Side-chain replacements in a nanobody against a CRISPR type III-associated protein

The target, a CRISPR type III-associated domain-containing protein from Campylobacterota: MKYKITFLDYWHLSSGLSGGAKYDSSVVKDSLGFPYVPGKTIKGLLREYASGDLLRVCFGESGDNEGKCHFGNAVLKQATKDKIGNNQQYLFDFVSSTKIDENGVAETGSLREIEVVIPLTLYGSIDGIPETFKEEMRRLLKNIKRMGLNRTRGLGRCEVQVIGGE

The starting nanobody: QVQLVESGGGLVQAGGSLRLSCAASGFILRDYINAWYRQAPGKEREWVAAISRSGDITRYADSVKGRFTISRDNAKNTVYLQMNSLKPEDTAVYYCNVRKRNTIFGIEEYWGQGTQVTVSA

A model of the two together, with the target as the first chain:
């Protein structure tokens, strides 16, 4: 199953590295410096609303059961990467953000900068979906409306569309 | 008149240091992010480093990490690139770039004219 994510706002997906657990000012990038949405981020967003047999079969429930589905990264098209060339730095900006503590509460006087990505369209895939679960997975994808850090109002709004027929 | 003026380039031996400065006149740098680029003869311009408006976030190309330090002094309307442990492959014209995104007109951007850095073996 292939899909595209159209970001409507600036967006921030941090790597989640241990050194920046509560504050990570940098966005995740591939080895060439292009932004992307990690497949594990997509998996986590969909898992939150998955239930029943879909959850057990596609996502898994324990460390020994990884589930049958593979969640690929959502990336820029190669043609778009080629047009950008060595100008990847124009895909990013730095914006002001309020620091959020462990409890999700804004810290007083904590205005900070974070790195963000401009609105882009990214393309991803989910492989290994059993035929009986494809319609439910499609509905879960279409329900994604926001990603990443959203405590700074106006970040991460998106639309997800399944590409092509099934 | 709006200008960015780089200074601090020159000839240096390998292992040496240079500090590039980029001063703005006719506008205030505080609202802009700064990036440094370089271009060697016969090669495409490449990104070197970037710094956020407040200076809190810095980023570096892998080829310069640990050797170069980008900084800014908004009160002096100036941005800097400290270059240590210089290598012959760092030889290039270095360009100061500043930009901000305008919600109506897109990117507002200025470039300096460049300063030559030459690193001898």
């Amino acid at each position: 199953m292939k899909y595209k994510i159209t970001f409507l706002d600036y967006w921030h997906l941090s790597s989640g590295l241990s050194g920046g657990a509560k504050y990570d000012s940098s966005v995740v990038k591939d080895s060439l410096g292009f932004p992307y949405v990690p497949g594990k981020t997509i998996k986590g967003l969909l898992r939150e609303y998955a239930s029943g047999d879909l959850l057990r079969v596609c996502f898994g429930e324990s460390g020994d059961n990884e589930g049958k589905c593979h969640f690929g990264n959502a990336v820029l098209k190669q043609a778009t990467k080629d047009k950008i060339g060595n100008n990847q730095q124009y895909l990013f900006d730095f914006v002001s953000s309020t620091k959020i503590d462990e409890n999700g509460v804004a810290e007083t006087g904590s205005l900070r900068e974070i790195e963000v990505v401009i609105p882009l369209t990214l393309y991803g895939s989910i492989d290994g979906i059993p035929e009986t679960f494809k319609e439910e997975m499609r509905r879960l994808l279409k329900n994604i409306k926001r990603m990443g850090l959203n405590r700074t109002r106006g970040l991460g709004r998106c639309e997800v569309q399944v590409i092509g027929g099934e | 008149q709006v200008q960015l003026v780089e200074s601090g380039g020159g000839l240096v031996q390998a292992g040496g240091s240079l500090r590039l400065s980029c001063a703005a006149s006719g506008f205030i740098l505080r609202d802009y992010i700064n990036a440094w680029y370089r271009q060697a003869p016969g090669k495409e311009r490449e990104w070197v480093a970037a710094i956020s408006r407040s200076g809190d976030i810095t980023r570096y190309a892998d080829s310069v990490k640990g050797r170069f330090t980008i900084s800014r002094d908004n009160a002096k309307n100036t941005v800097y690139l400290q270059m240590n442990s210089l290598k012959p492959e760092d030889t290039a014209v270095y360009y100061c770039n500043v930009r901000k995104r305008n919600t109506i007109f897109g990117i507002e951007e200025y470039w300096g004219q460049g300063t030559q850095v030459t690193v001898s073996a």

The site includes helical Q89 and Y90 of the target and its strand residues D93, F94, E113 and E115. The nanobody's CDR2 gathers around target F94 and E113, CDR3 reaches target Y90, and framework residues E44 and W47 meet target N86 and Q89. Numbering is sequential along each chain, not by an antibody scheme.

All structures and binding effects here come from computation, not measurement. Each variant changes the nanobody and is compared with the incumbent, the best design so far.

Grafting I51→F/S52→T onto the starting design is predicted to loosen its grip sharply. In CDR2, I51 only grazes target F94, while S52 lies against it and hydrogen-bonds to target E113. Extra bulk may crowd this spot, but the variant cannot be placed reliably, so its contacts are unknown.

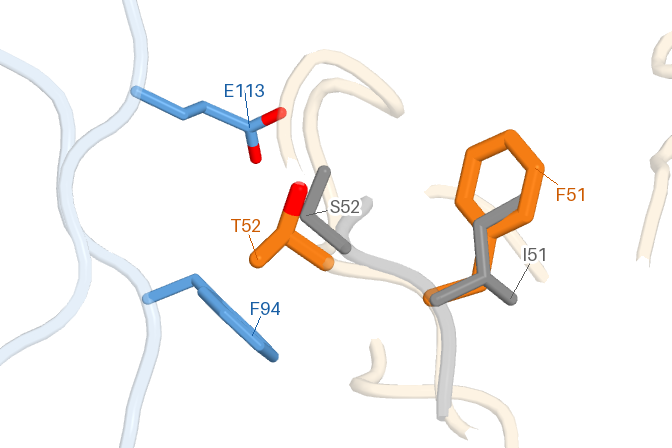
I51→F/S52→T overlaid on the earlier pose near target F94 and E113, with old side chains gray, new ones orange and target residues blue. Only one of the repeated predictions is pictured each time, with dashes for its possible hydrogen bonds; the discussion ignores those that don't recur across predictions.

In this binder, R59→K/N97→D greatly reduces predicted binding. R59 in CDR2 forms a salt bridge with target E115, and N97 in CDR3 brushes target Y90. Lysine keeps the charge but has less reach, and aspartate adds a negative charge. With no dependable model of the complex, either could be responsible.

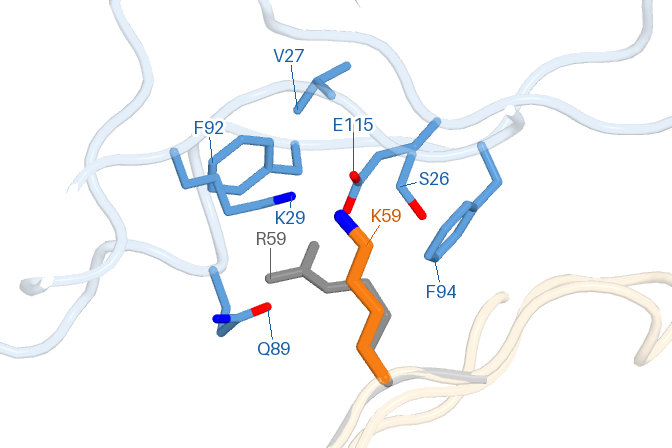
R59→K overlaid on the earlier pose, with target K29, F94 and E115.

The verdict on I33→M/I107→P is much poorer predicted binding. I33 in CDR1 rests on target F94, and I107 in CDR3 is at the edge of target Y90. Flexible methionine may fit less snugly and proline may distort the loop, though no credible binding arrangement emerges to show it.

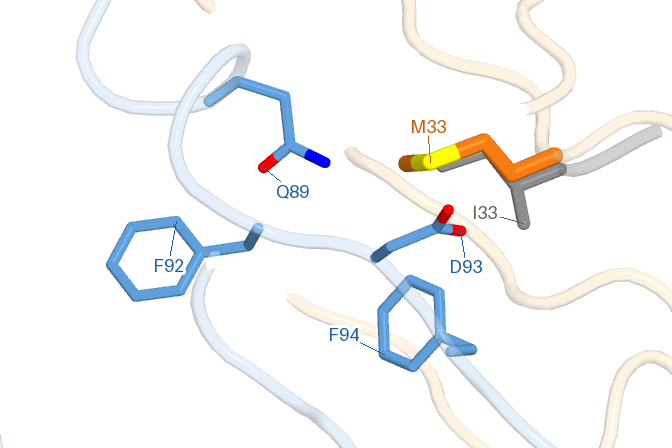
I33→M beside target F92, D93 and F94.

Between the incumbent and the I33→V/R53→E variant, the better predicted binder is the incumbent, by far. R53 in CDR2 forms a salt bridge with target D93 and hydrogen-bonds to the target backbone at F94. The variant's position is uncertain, but glutamate would face an acid, and valine would offer target F94 less surface.

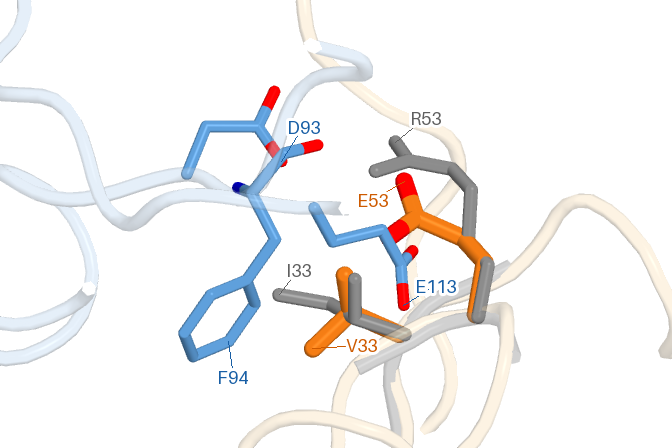
I33→V/R53→E overlaid on the earlier pose, with target D93, F94 and E113.

The I57→A/I107→F variant, modelled with the target, appears to bind more strongly. In CDR2, I57 touches target S25, F94, E113 and I114, whereas alanine keeps only F94. F107 now lies against target Y90. Elsewhere, the binder's S52 nestles against target E113, and its R101 gains a salt bridge to target D93 and a hydrogen bond to the backbone of target F92. Trimming one loop and filling out another may seat both better. This becomes the incumbent.

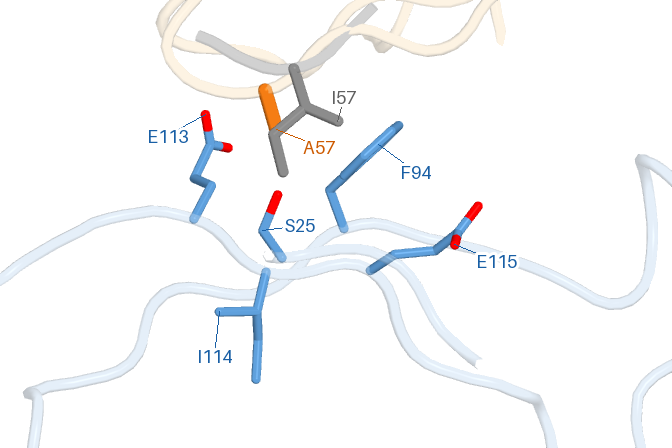
I57→A among target S25, F94, E113 and I114.

Grafting D56→S/N102→L onto the incumbent tightens its predicted grip. D56 in CDR2 holds a negative charge near target E113, whereas serine hydrogen-bonds to that residue's side chain and backbone. CDR3 position 102 makes no lasting contact either way, so relieved repulsion is the likelier explanation, though it is not isolated. The binder's I104 also gains contact with target I118, while its R99 loses a hydrogen bond to target F92. Both replacements carry forward into the new incumbent.

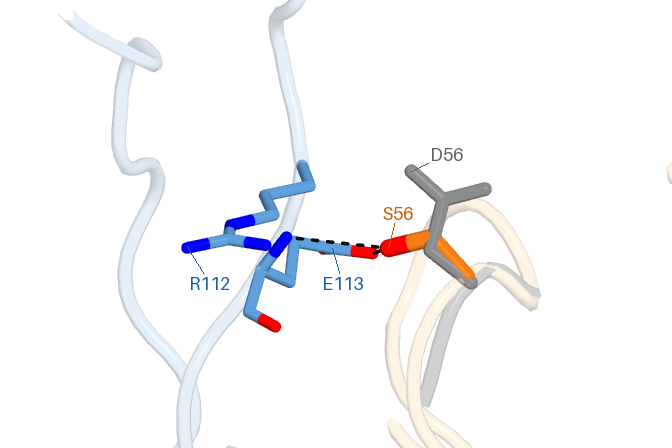
D56→S beside target R112 and E113.

In this binder, S52→Y/F107→L cuts predicted binding severely, leaving no trustworthy complex. S52 fits between target F94 and E113, where a tyrosine ring may have no room. Leucine also removes the binder's aromatic partner for target Y90.

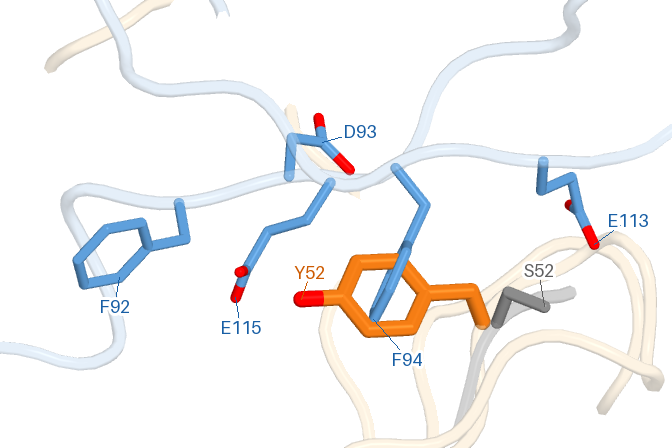
S52→Y overlaid on the earlier pose, with target F94, E113 and E115.

For N97→V/R101→H, the upshot is far poorer predicted binding. R101 in CDR3 forms a salt bridge with target D93 and hydrogen-bonds to the target backbone at Y90 and F92. Histidine, shorter and mostly neutral, merely rests against D93. V97 has no persistent contact, and the binder's I104 leaves target I118. The lost polar network is a plausible cause.

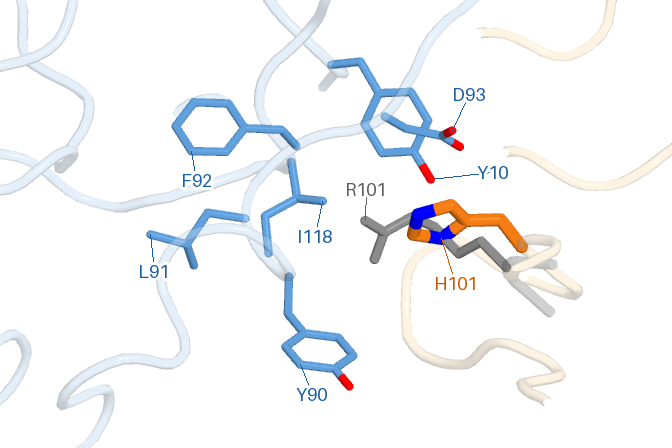
R101→H near target Y90, F92 and D93.

Of the incumbent and the R99→G/I104→L variant, the incumbent is expected to bind much better. In CDR3, R99 hydrogen-bonds to the backbone of target Q89 and leans on target Y90, while I104 covers target I118 and P119. Glycine removes a whole side chain and leucine shifts a branch, but the variant docks too uncertainly to separate their effects.

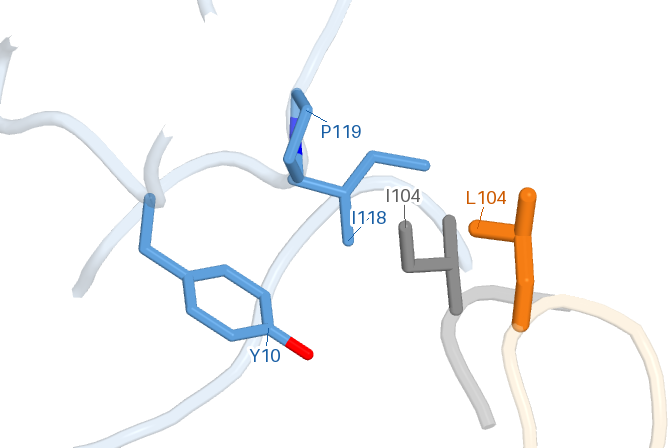
I104→L overlaid on the earlier pose, with target Y10, I118 and P119.

Modelled in complex, the R53→P/S54→A variant seems no different as a binder. Proline gives up the salt bridge to target D93 but sits against target F94. Alanine loses serine's side-chain hydrogen bond to target E113 and keeps the backbone one. New bonds from the binder's G55 and S56 backbone to E113 may compensate. The incumbent stays.

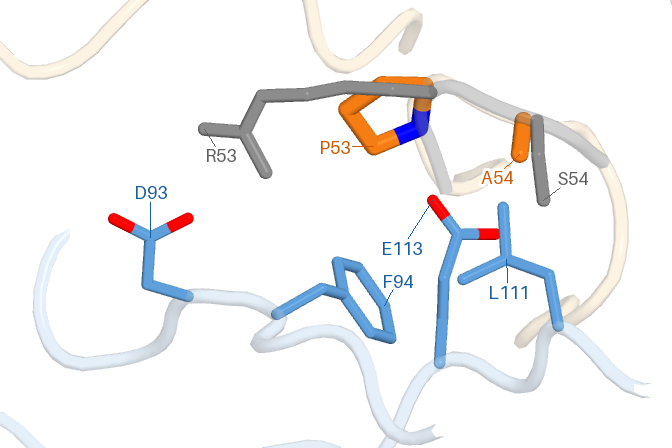
R53→P/S54→A with target D93, F94 and E113.

Grafting S56→E/E109→N onto the incumbent loosens its predicted grip. Glutamate trades serine's hydrogen bonds with target E113 for a clash of like charges, and the binder's R53 loses its backbone bond there too. In CDR3, N109 still hydrogen-bonds to target Y90 but no longer lies against it. As with the original aspartate, an acid at 56 looks unfavorable.

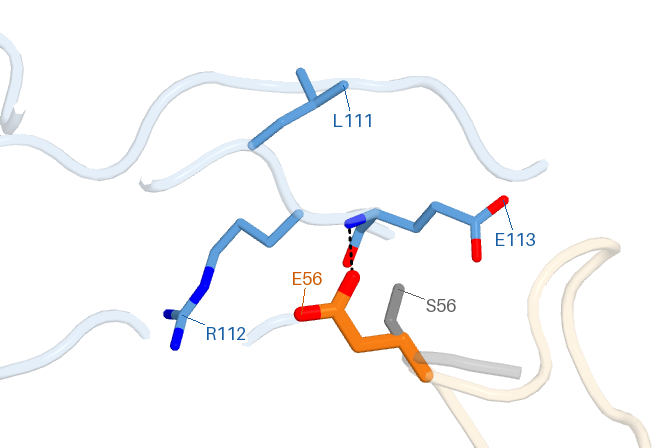
S56→E beside target R112 and E113.

In this binder, R59→W/R99→H lowers predicted binding steeply. Besides pairing with target E115, the incumbent's R59 hydrogen-bonds to the backbone of target S25 and touches target S26 and F94. R99 spans target Q89 and Y90. Neither ring offers arginine's reach or full charge, which may be why no convincing complex forms.

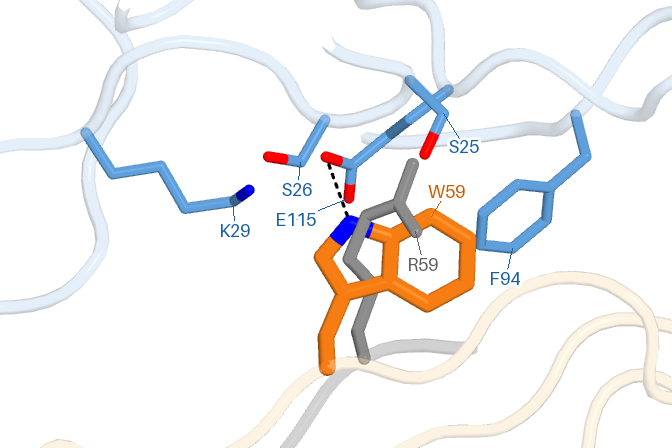
R59→W among target S25, S26, F94 and E115.

The net result of S54→R/F107→L is essentially unchanged predicted binding, so the incumbent remains. R54 lies along target L111 and E113 and keeps its backbone bond to E113. L107 still meets target Y90, while other CDR3 contacts reshuffle. Leucine being tolerated here points to S52→Y as the main trouble in its earlier pairing.

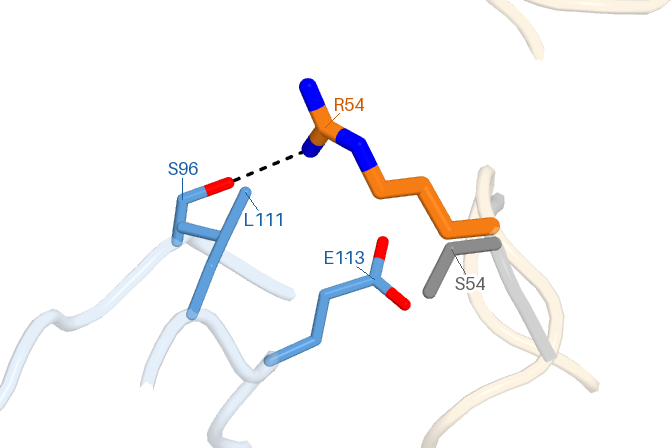
S54→R beside target L111 and E113.

Between the incumbent and the G55→V/I104→L variant, the predictions heavily favor the incumbent. G55 skims target E113 and may allow a CDR2 turn that valine resists. Leucine again alters the side chain facing target I118 and P119. The variant has no well-defined placement, and because I104→L comes with another change both times, its own cost is unclear.

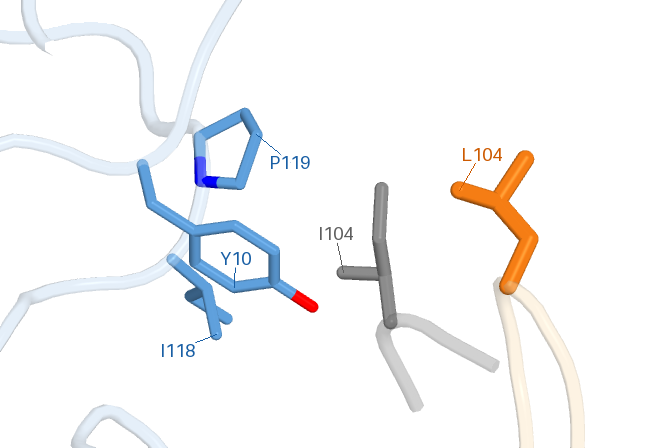
I104→L from this variant overlaid on the earlier pose, near target I118 and P119.

The S54→Y/F107→Y variant appears, in the model, to bind about as well as the incumbent, which is retained. Y54 rests on target L111 and E113 with its backbone bond intact, and Y107 keeps contact with target Y90. Position 54 has now accepted small, charged and aromatic side chains, suggesting that its backbone matters most.

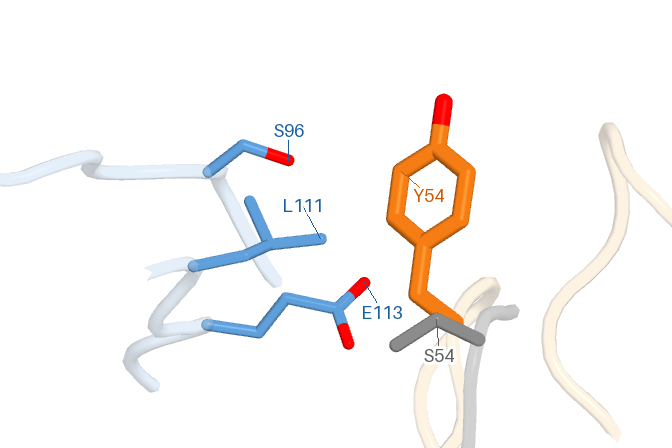
S54→Y near target S96, L111 and E113.

Grafting I51→P/R101→L onto the incumbent is predicted to weaken its grip drastically, with no reliable fit to the target. I51 hardly contacts the target, but proline could disturb the strand leading into CDR2. Leucine cannot supply R101's salt bridge to target D93 or its hydrogen bonds to the target backbone.

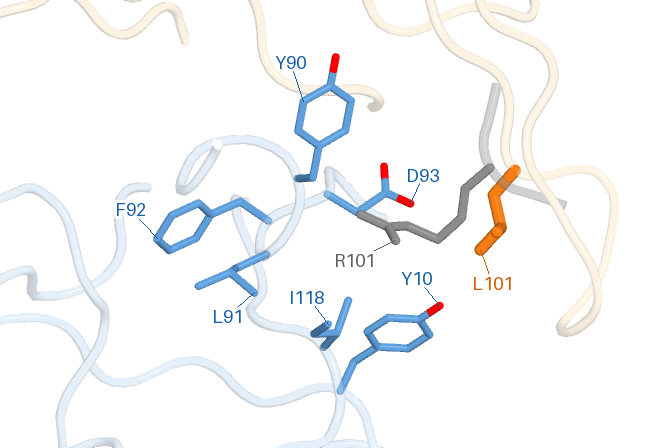
R101→L overlaid on the earlier pose, with target Y90, F92 and D93.

In this binder, S52→I/N97→D reduces predicted binding greatly, and the complex is unresolved. Isoleucine adds bulk and removes the hydroxyl that bonds to target E113, while aspartate again puts a charge near target Y90. Every replacement at 52 or 97 accompanies a large predicted loss, though none is tested alone.

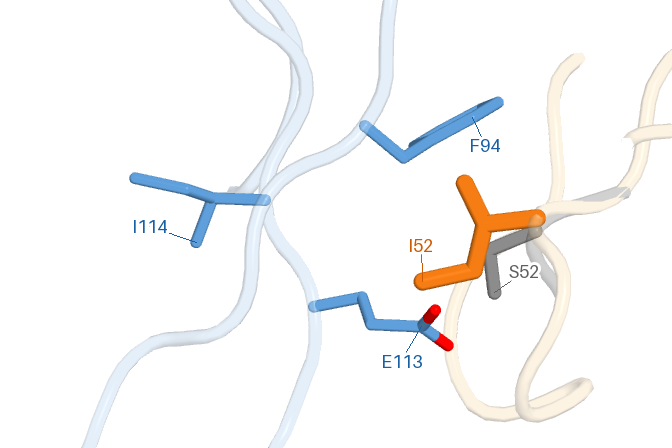
S52→I overlaid on the earlier pose, with target F94, E113 and I114.

The best design carries D56→S/I57→A/N102→L/I107→F. It is predicted to bind better than the start, with moderate confidence in the modelled interface.

Its sequence: QVQLVESGGGLVQAGGSLRLSCAASGFILRDYINAWYRQAPGKEREWVAAISRSGSATRYADSVKGRFTISRDNAKNTVYLQMNSLKPEDTAVYYCNVRKRLTIFGFEEYWGQGTQVTVSA

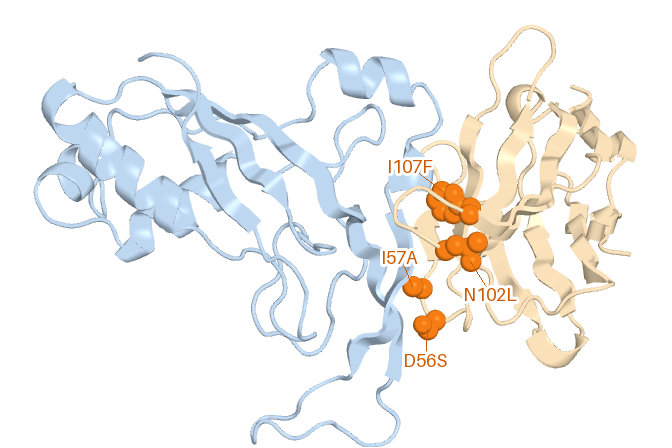
The final complex, with the target pale blue, the binder pale orange and side chains that differ from the start as orange spheres.

Around target F94 and E113, the predictions favor a compact CDR2 rich in hydrogen bonds: serine at 52 and 56, glycine at 55 and alanine at 57, with I33 of CDR1 against F94. They also favor arginine at binder positions 59, 99 and 101, reaching target E115, Q89 and D93 respectively. Target Y90 suits phenylalanine, tyrosine or leucine at binder position 107, alongside E109, while the hydrophobic patch at target I118 and P119 suits the binder's I104 and F105. Position 54 is permissive, and 53 can take proline when 54 is alanine.

The predictions disfavor acids at binder positions 53 and 56, added bulk at 52, changes at 51 or 97, and loss of the arginines at 59, 99 and 101. Since all replacements come in pairs, these preferences for individual positions remain inferences.